Nanobody Substitutions Against a Bacterial DUF2384 Domain-Containing Protein

The starting design was a 113-residue nanobody that lay against a largely helical surface of a bacterial DUF2384 domain-containing protein, touching it with all three complementarity-determining regions (CDRs). All structures and binding outcomes described here were predicted by computer, and none was measured.

Target sequence: MPIAEKNRRAQVALEAFRRLAERWKLRIEDQEVLLATPRRTLYHWAERPESARPDRDKLERISYLLGILGGLAAVYGDNVRADEWLRRPNDAFGGQAPLERMLQGNVGDLAAVRAYVDRFAHVGW

Starting nanobody sequence: QVQLVESGGGLVQPGRSLRLSCAASGYTLSLPLTAWYRQAPGKQRELVASITPRGSTNYADSVKGRFTISRDNGKNTVYLQMNSLKPEDTAVYYCNVPLEGYWGQGTQVTVSS

Predicted starting complex, target first:
Amino acid sequence: MPIAEKNRRAQVALEAFRRLAERWKLRIEDQEVLLATPRRTLYHWAERPESARPDRDKLERISYLLGILGGLAAVYGDNVRADEWLRRPNDAFGGQAPLERMLQGNVGDLAAVRAYVDRFAHVGW
Amino acid sequence: QVQLVESGGGLVQPGRSLRLSCAASGYTLSLPLTAWYRQAPGKQRELVASITPRGSTNYADSVKGRFTISRDNGKNTVYLQMNSLKPEDTAVYYCNVPLEGYWGQGTQVTVSS
Repeated sequence: MPIAEKNRRAQVALEAFRRLAERWKLRIEDQEVLLATPRRTLYHWAERPESARPDRDKLERISYLLGILGGLAAVYGDNVRADEWLRRPNDAFGGQAPLERMLQGNVGDLAAVRAYVDRFAHVGW
Repeated sequence: QVQLVESGGGLVQPGRSLRLSCAASGYTLSLPLTAWYRQAPGKQRELVASITPRGSTNYADSVKGRFTISRDNGKNTVYLQMNSLKPEDTAVYYCNVPLEGYWGQGTQVTVSS
């Protein structure tokens, strides 16, 4: 993949993450954990998106988060219940809310929530 | 509190039809993705059919063309129309809202001569 196209995809991914963070009403502390990225860097990327160079780990994390967003939209058909699910305690995550599981900070935590949602959205067959 | 109640099961001869209903109480919004599962004696529970809020459906290969899942958003009810029933369809049928973890108690369907 050409470097210019890779950089453009990174900018699109970061913008999508910012919109997701607004929709889910994520505190900056949560955003730091979800992307494993300090707030100073997150603010810099927002102010100068053309210079943003998130690594593969950050892009993978964003991909999981967007997949969770899309899967919840398919299951619920409305944004209110889809967003509420993230904060509702869930036995599949040991009684934690799915957002609490994601905030444990490893990419595997994001993958676990994504896999759970995918099982029931369009790919649970 | 939300409860799912299945109904419409019974004893029928092969080739006949039944319609199962899954009614939700305690919901004020339309049902999210809802699925029917079945469990035959001595077997694991299996997914039979699912329907999304937009009306998209999926079916197990063993029931395609014979079973139809549908929904009535006005009544918060999901239906499973089971045509051309066979003895191998004998099972307890459960409705479920997977991401909410809600299960009904099940309704028995027995297909026998």

Residues are numbered sequentially along each chain, without an antibody numbering scheme. Leu99 of the nanobody's CDR3 nestled among target Val75, Tyr76, Trp85, Tyr116 and Phe120, while its neighbor Glu100 formed a hydrogen bond with target Tyr76 and a salt bridge with Arg88. CDR1 reached target Val75, Tyr76 and Arg81, and CDR2 and the framework met Trp125. Each candidate was made from the running best, initially this design, and compared with it. All substitutions were in the nanobody.

The first candidate combined Thr52→Asp in CDR2 with Leu99→Trp, and the modelled interface deteriorated. Thr52 had grazed target Ala74 and Leu99 had occupied the hydrophobic pocket, but the variant could not be placed reliably. A charge beside a nonpolar surface or an oversized ring in the pocket could have been responsible.

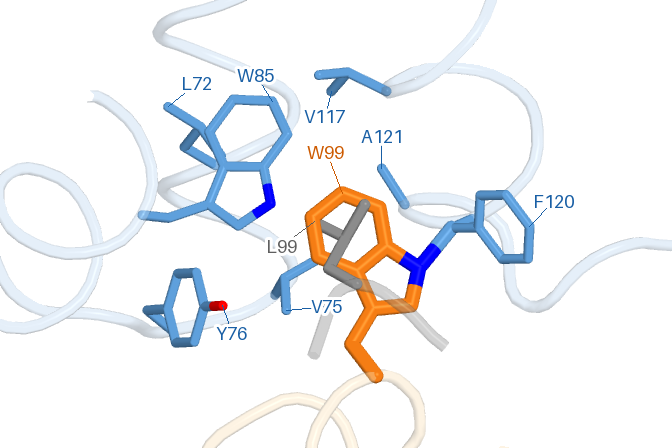
Leu99→Trp is shown near target Val75, Tyr76, Trp85 and Phe120, with the old side chain gray, the new one orange and target residues blue. Each close-up shows one of several predicted models, with close polar atoms joined by dashes; the text goes by what most predictions agree on, which may be fewer bonds.

Pairing Pro32→Trp in CDR1 with Leu99→Met gave a candidate expected to be a weaker binder. Pro32 had rested against target Val75 and Tyr76. Again no dependable pose emerged, so contacts could not separate the two substitutions.

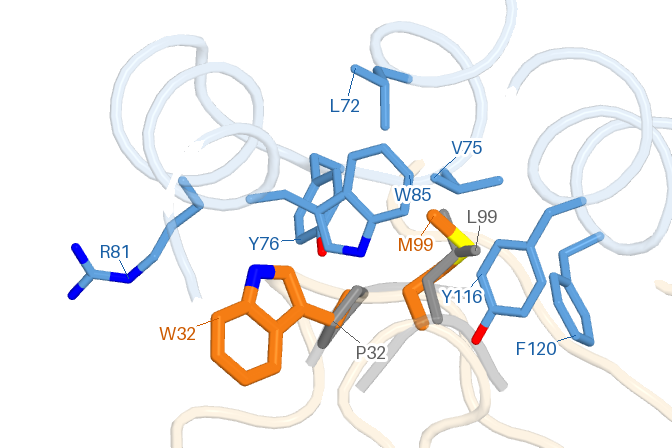
Pro32→Trp and Leu99→Met are shown with target Val75, Tyr76, Arg81 and Trp85.

Tyr59→Arg in CDR2 left predicted affinity essentially unchanged. Both side chains only brushed target Trp125, as befits a peripheral position, and the starting design remained the running best.

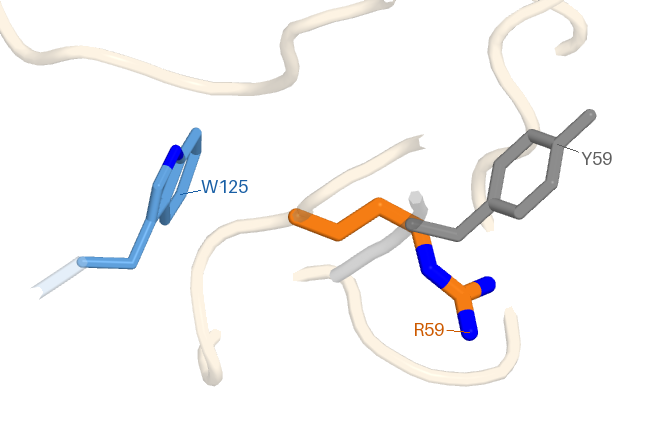
Tyr59→Arg is shown beside target Trp125.

With Leu99→Met alone, the modelled interface improved. Methionine kept leucine's pocket partners and its backbone hydrogen bond to target Trp85. Nanobody Leu33 and Ala35 gained contact with target Trp125, although Pro32 lost Val75. The flexible, unbranched side chain may have let the nanobody settle more comfortably. This became the running best, and it implicated Trp32 in the earlier paired result.

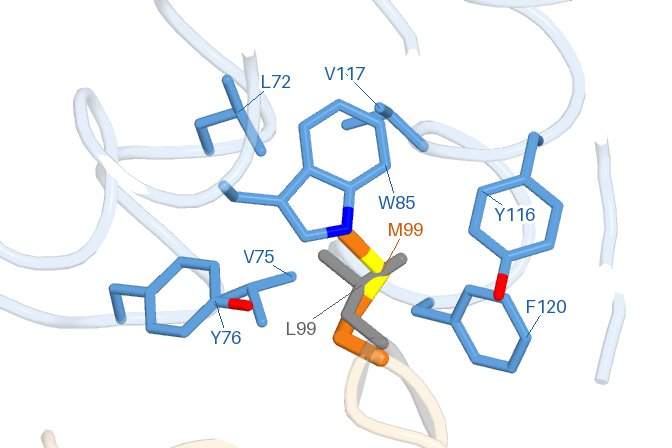
Leu99→Met is shown among target Val75, Tyr76, Trp85, Tyr116 and Phe120.

Leu29→Val in CDR1, together with the reversion Met99→Leu, was expected to reduce affinity. Valine did not maintain Leu29's contact with target Arg81. Leu99 occupied the pocket without the hydrogen bond to Trp85, and nanobody Leu33 and Ala35 left target Trp125. The reversion alone might account for the decline.

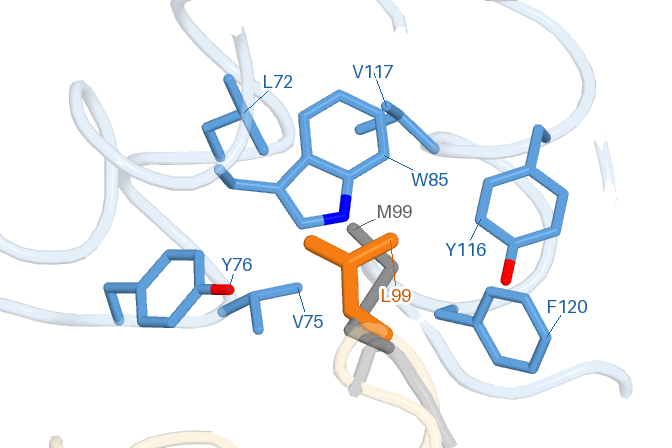
Met99→Leu is shown in the pocket lined by target Val75, Tyr76, Trp85 and Phe120.

Leu29→Gly with Tyr59→Arg was expected to enhance affinity. Glycine gave up most of the contact with target Arg81, but the backbone of nanobody Thr28 now hydrogen-bonded to that arginine. Arg59 merely skimmed target Trp125, with which several other contacts were lost. Since Arg59 had earlier been neutral, added flexibility in CDR1 was the likelier explanation, though glycine was not tested alone. Both substitutions were carried forward.

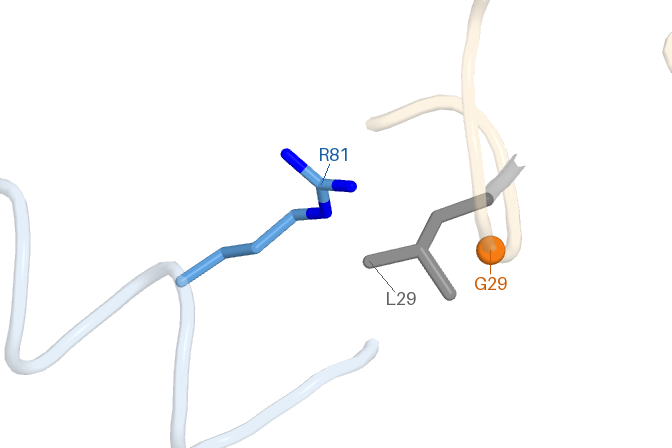
Leu29→Gly is shown next to target Arg81.

After Asn58→Trp in CDR2, the modelled interface was about as good as before. Asparagine had touched target Trp125, whereas tryptophan lay against Val123 and Gly124. Nanobody Leu33 and Ala35 regained target Trp125, but the extra contacts brought no evident benefit, and Asn58 stayed.

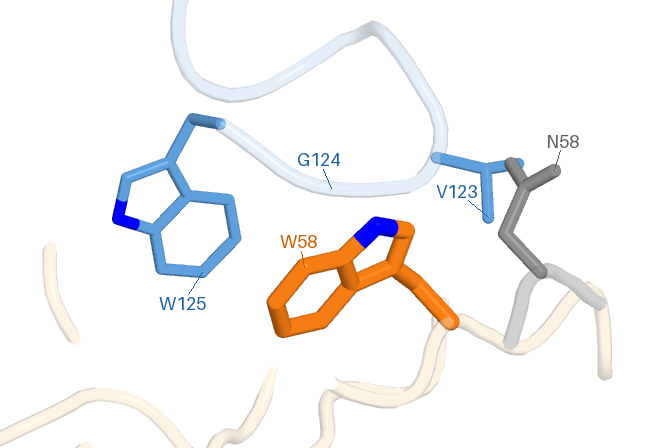
Asn58→Trp is shown near target Val123, Gly124 and Trp125.

A candidate bearing Pro32→Val and Met99→Leu was expected to bind more weakly. Val32 kept target Tyr76 but lost Val75, while Leu99 traded Tyr76 for Val117 and made a backbone hydrogen bond to Tyr116. The result agreed with a preference for methionine, although losing proline's rigidity may also have mattered.

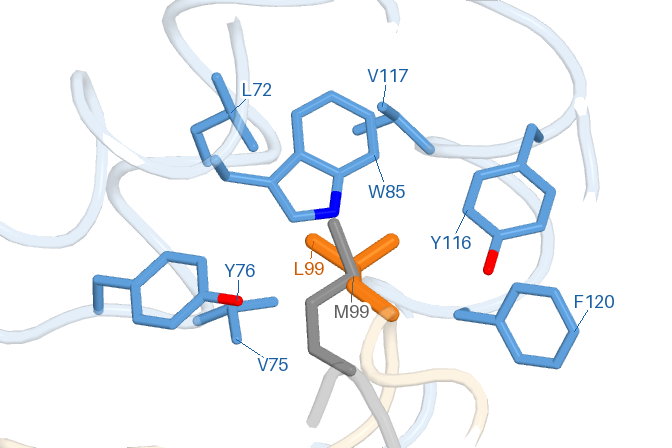
Met99→Leu is shown with target Val75, Tyr76, Trp85, Tyr116 and Val117.

Leu33→Trp in CDR1 made the modelled interface deteriorate sharply. Leucine had touched target Val75 and Val123, and its backbone had hydrogen-bonded to that of Val75. Tryptophan retained none of this and reached only Phe120. Its bulk probably pushed the backbones apart.

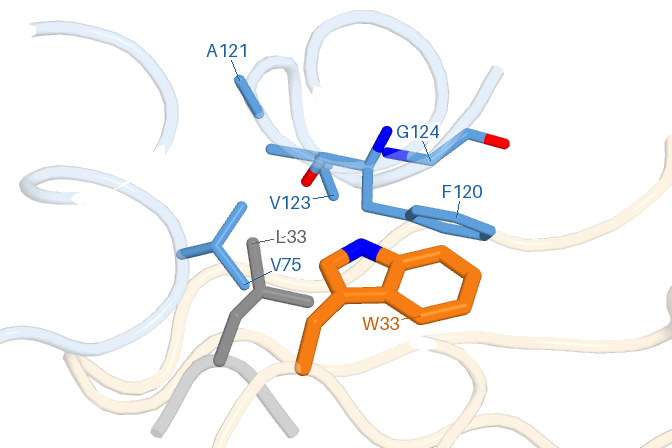
Leu33→Trp is shown near target Val75, Phe120 and Val123.

Gly29→Arg combined with Pro53→Phe in CDR2 was expected to reduce affinity greatly. Pro53 had fitted against target Val75, Tyr76 and Gly77, but the variant had no trustworthy pose. Crowding there, or repulsion between the new arginine and target Arg81, could have contributed.

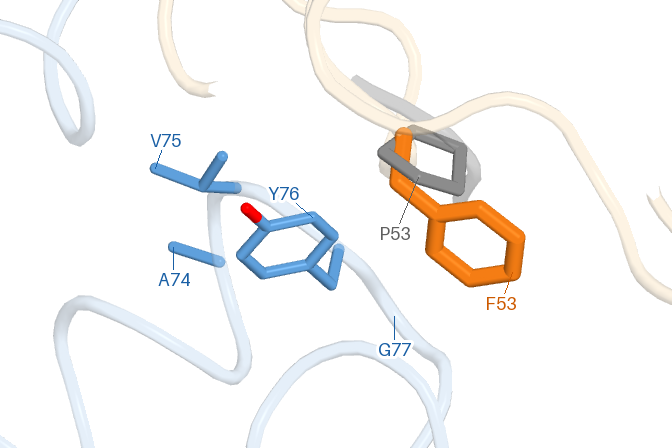
Pro53→Phe is shown beside target Val75, Tyr76 and Gly77.

Tyr27→Ser in CDR1 with Pro53→Phe also gave a much weaker predicted binder. Ser27 hydrogen-bonded to target Arg81 where tyrosine had leaned against it, and nanobody Thr28 lost its bond to that residue. Phe53 touched target Tyr76 and Gly77 but not Val75. Suspicion fell on the phenylalanine shared with the previous candidate.

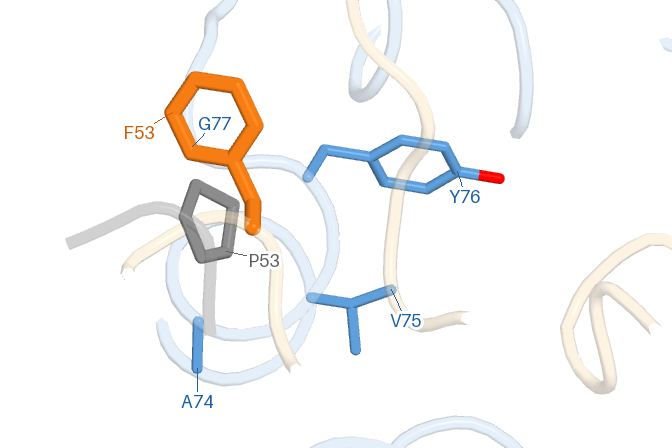
Pro53→Phe is shown against the target segment from Ala74 to Gly77.

Pro53→Gly improved the modelled interface. In place of proline's packing, glycine formed backbone hydrogen bonds with the main chain of target Ala74 and Val75. Unlike proline, glycine has an amide hydrogen to donate, and its small size probably allowed a close approach. In CDR1, Thr28 switched its backbone bond from target Arg81 to Asn79, which Ser30 also engaged. This candidate became the running best.

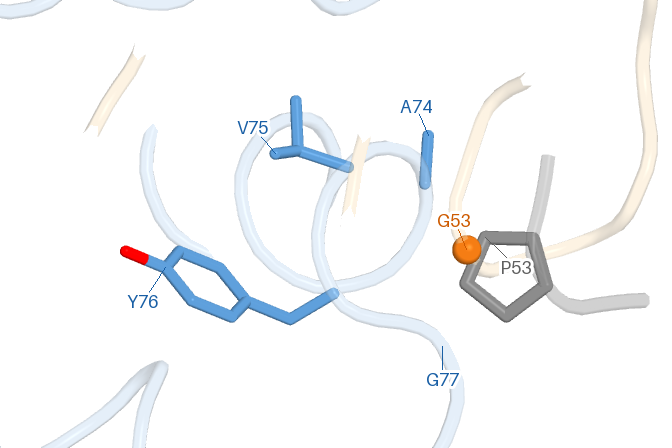
Pro53→Gly is shown with target Ala74, Val75, Tyr76 and Gly77.

Gly53→Phe was expected to lower affinity substantially. The ring touched target Tyr76 and Gly77, but glycine's backbone bonds vanished, as did those from nanobody Leu33 to target Val75 and from Arg54 to target Ala74. Tested alone, phenylalanine thus appeared too large to let the main chains meet.

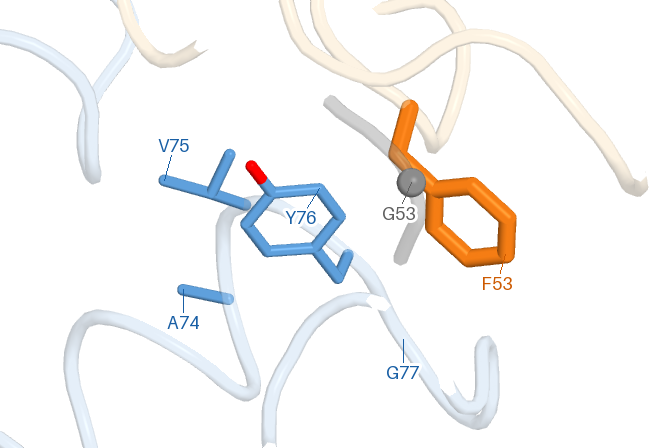
Gly53→Phe is shown alongside target Ala74, Val75, Tyr76 and Gly77.

The modelled interface deteriorated markedly with Ser50→Phe in CDR2. Both residues contacted target Trp125, but nanobody Gly53 and Arg54 lost their backbone bonds to target Ala74, and Thr28 lost its bond to Asn79. The ring may have acted as a wedge, shifting the whole nanobody.

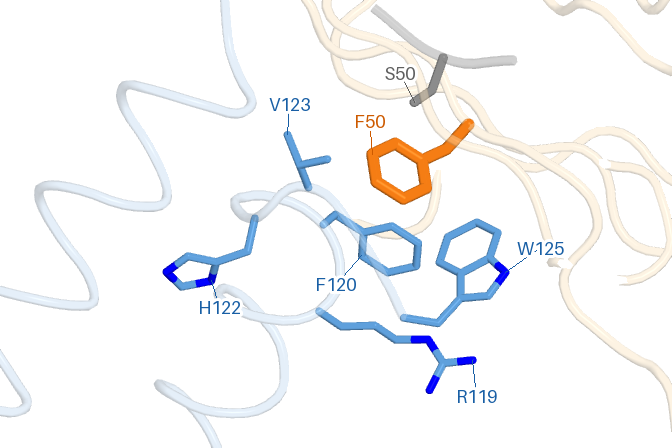
Ser50→Phe is shown near target Phe120, Val123 and Trp125.

Pro32→Arg with Glu100→Asp was expected to be a far weaker binder. In the running best, Glu100 hydrogen-bonded to target Tyr76 and formed salt bridges with Arg81 and Arg88. The variant could not be positioned with confidence. Aspartate may have been too short for that network, or arginine unsuited to Pro32's place against target Val75 and Tyr76.

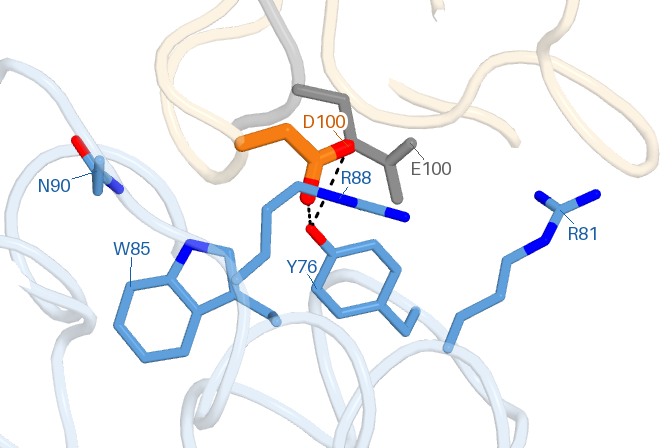
Glu100→Asp is shown with target Tyr76, Arg81 and Arg88.

Thr28→Gln with Thr52→Met was expected to enhance affinity, and both were kept. Gln28 preserved the backbone bond to target Asn79. Met52 lay firmly against target Ala74, Val75 and Ala121, which threonine had only grazed. Fuller hydrophobic packing was the more plausible cause, although neither substitution was isolated.

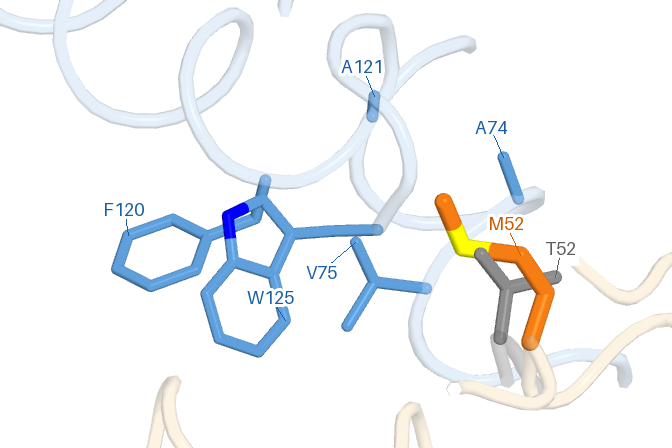
Thr52→Met is shown among target Ala74, Val75, Phe120 and Ala121.

This last candidate was the best overall. It carried Gln28, Gly29, Met52, Gly53, Arg59 and Met99, had a confidently modelled interface, and was expected to be a much stronger binder than the starting design.

Final nanobody sequence: QVQLVESGGGLVQPGRSLRLSCAASGYQGSLPLTAWYRQAPGKQRELVASIMGRGSTNRADSVKGRFTISRDNGKNTVYLQMNSLKPEDTAVYYCNVPMEGYWGQGTQVTVSS

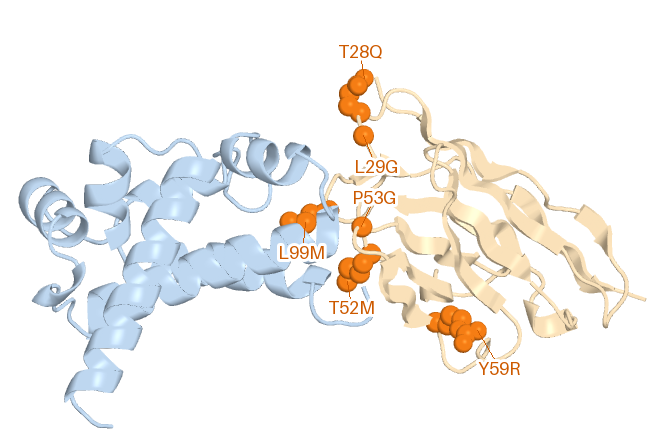
The final complex is shown with the target pale blue, the nanobody pale orange and side chains that differ from the start as orange spheres.

The predictions favored a binder that brought its backbone close to target Ala74 and Val75, using glycine at nanobody position 53 and leucine at 33, with Arg54 adding a backbone bond. Around this anchor they favored flexible hydrophobic side chains: methionine at 99 among target Val75, Trp85, Val117 and Phe120, and probably methionine at 52. A small residue suited position 50 beside target Trp125. At the polar edge, the best design used Glu100 to engage target Tyr76, Arg81 and Arg88, and the CDR1 backbone to reach Asn79, perhaps helped by Gly29. Pro32 and Glu100 seemed prudent to keep, although they were changed only in combinations. Positions 58 and 59 tolerated the substitutions tried. The clearest things to avoid were bulky aromatic side chains at 33, 50 and 53, each of which cost backbone hydrogen bonds and greatly reduced predicted affinity.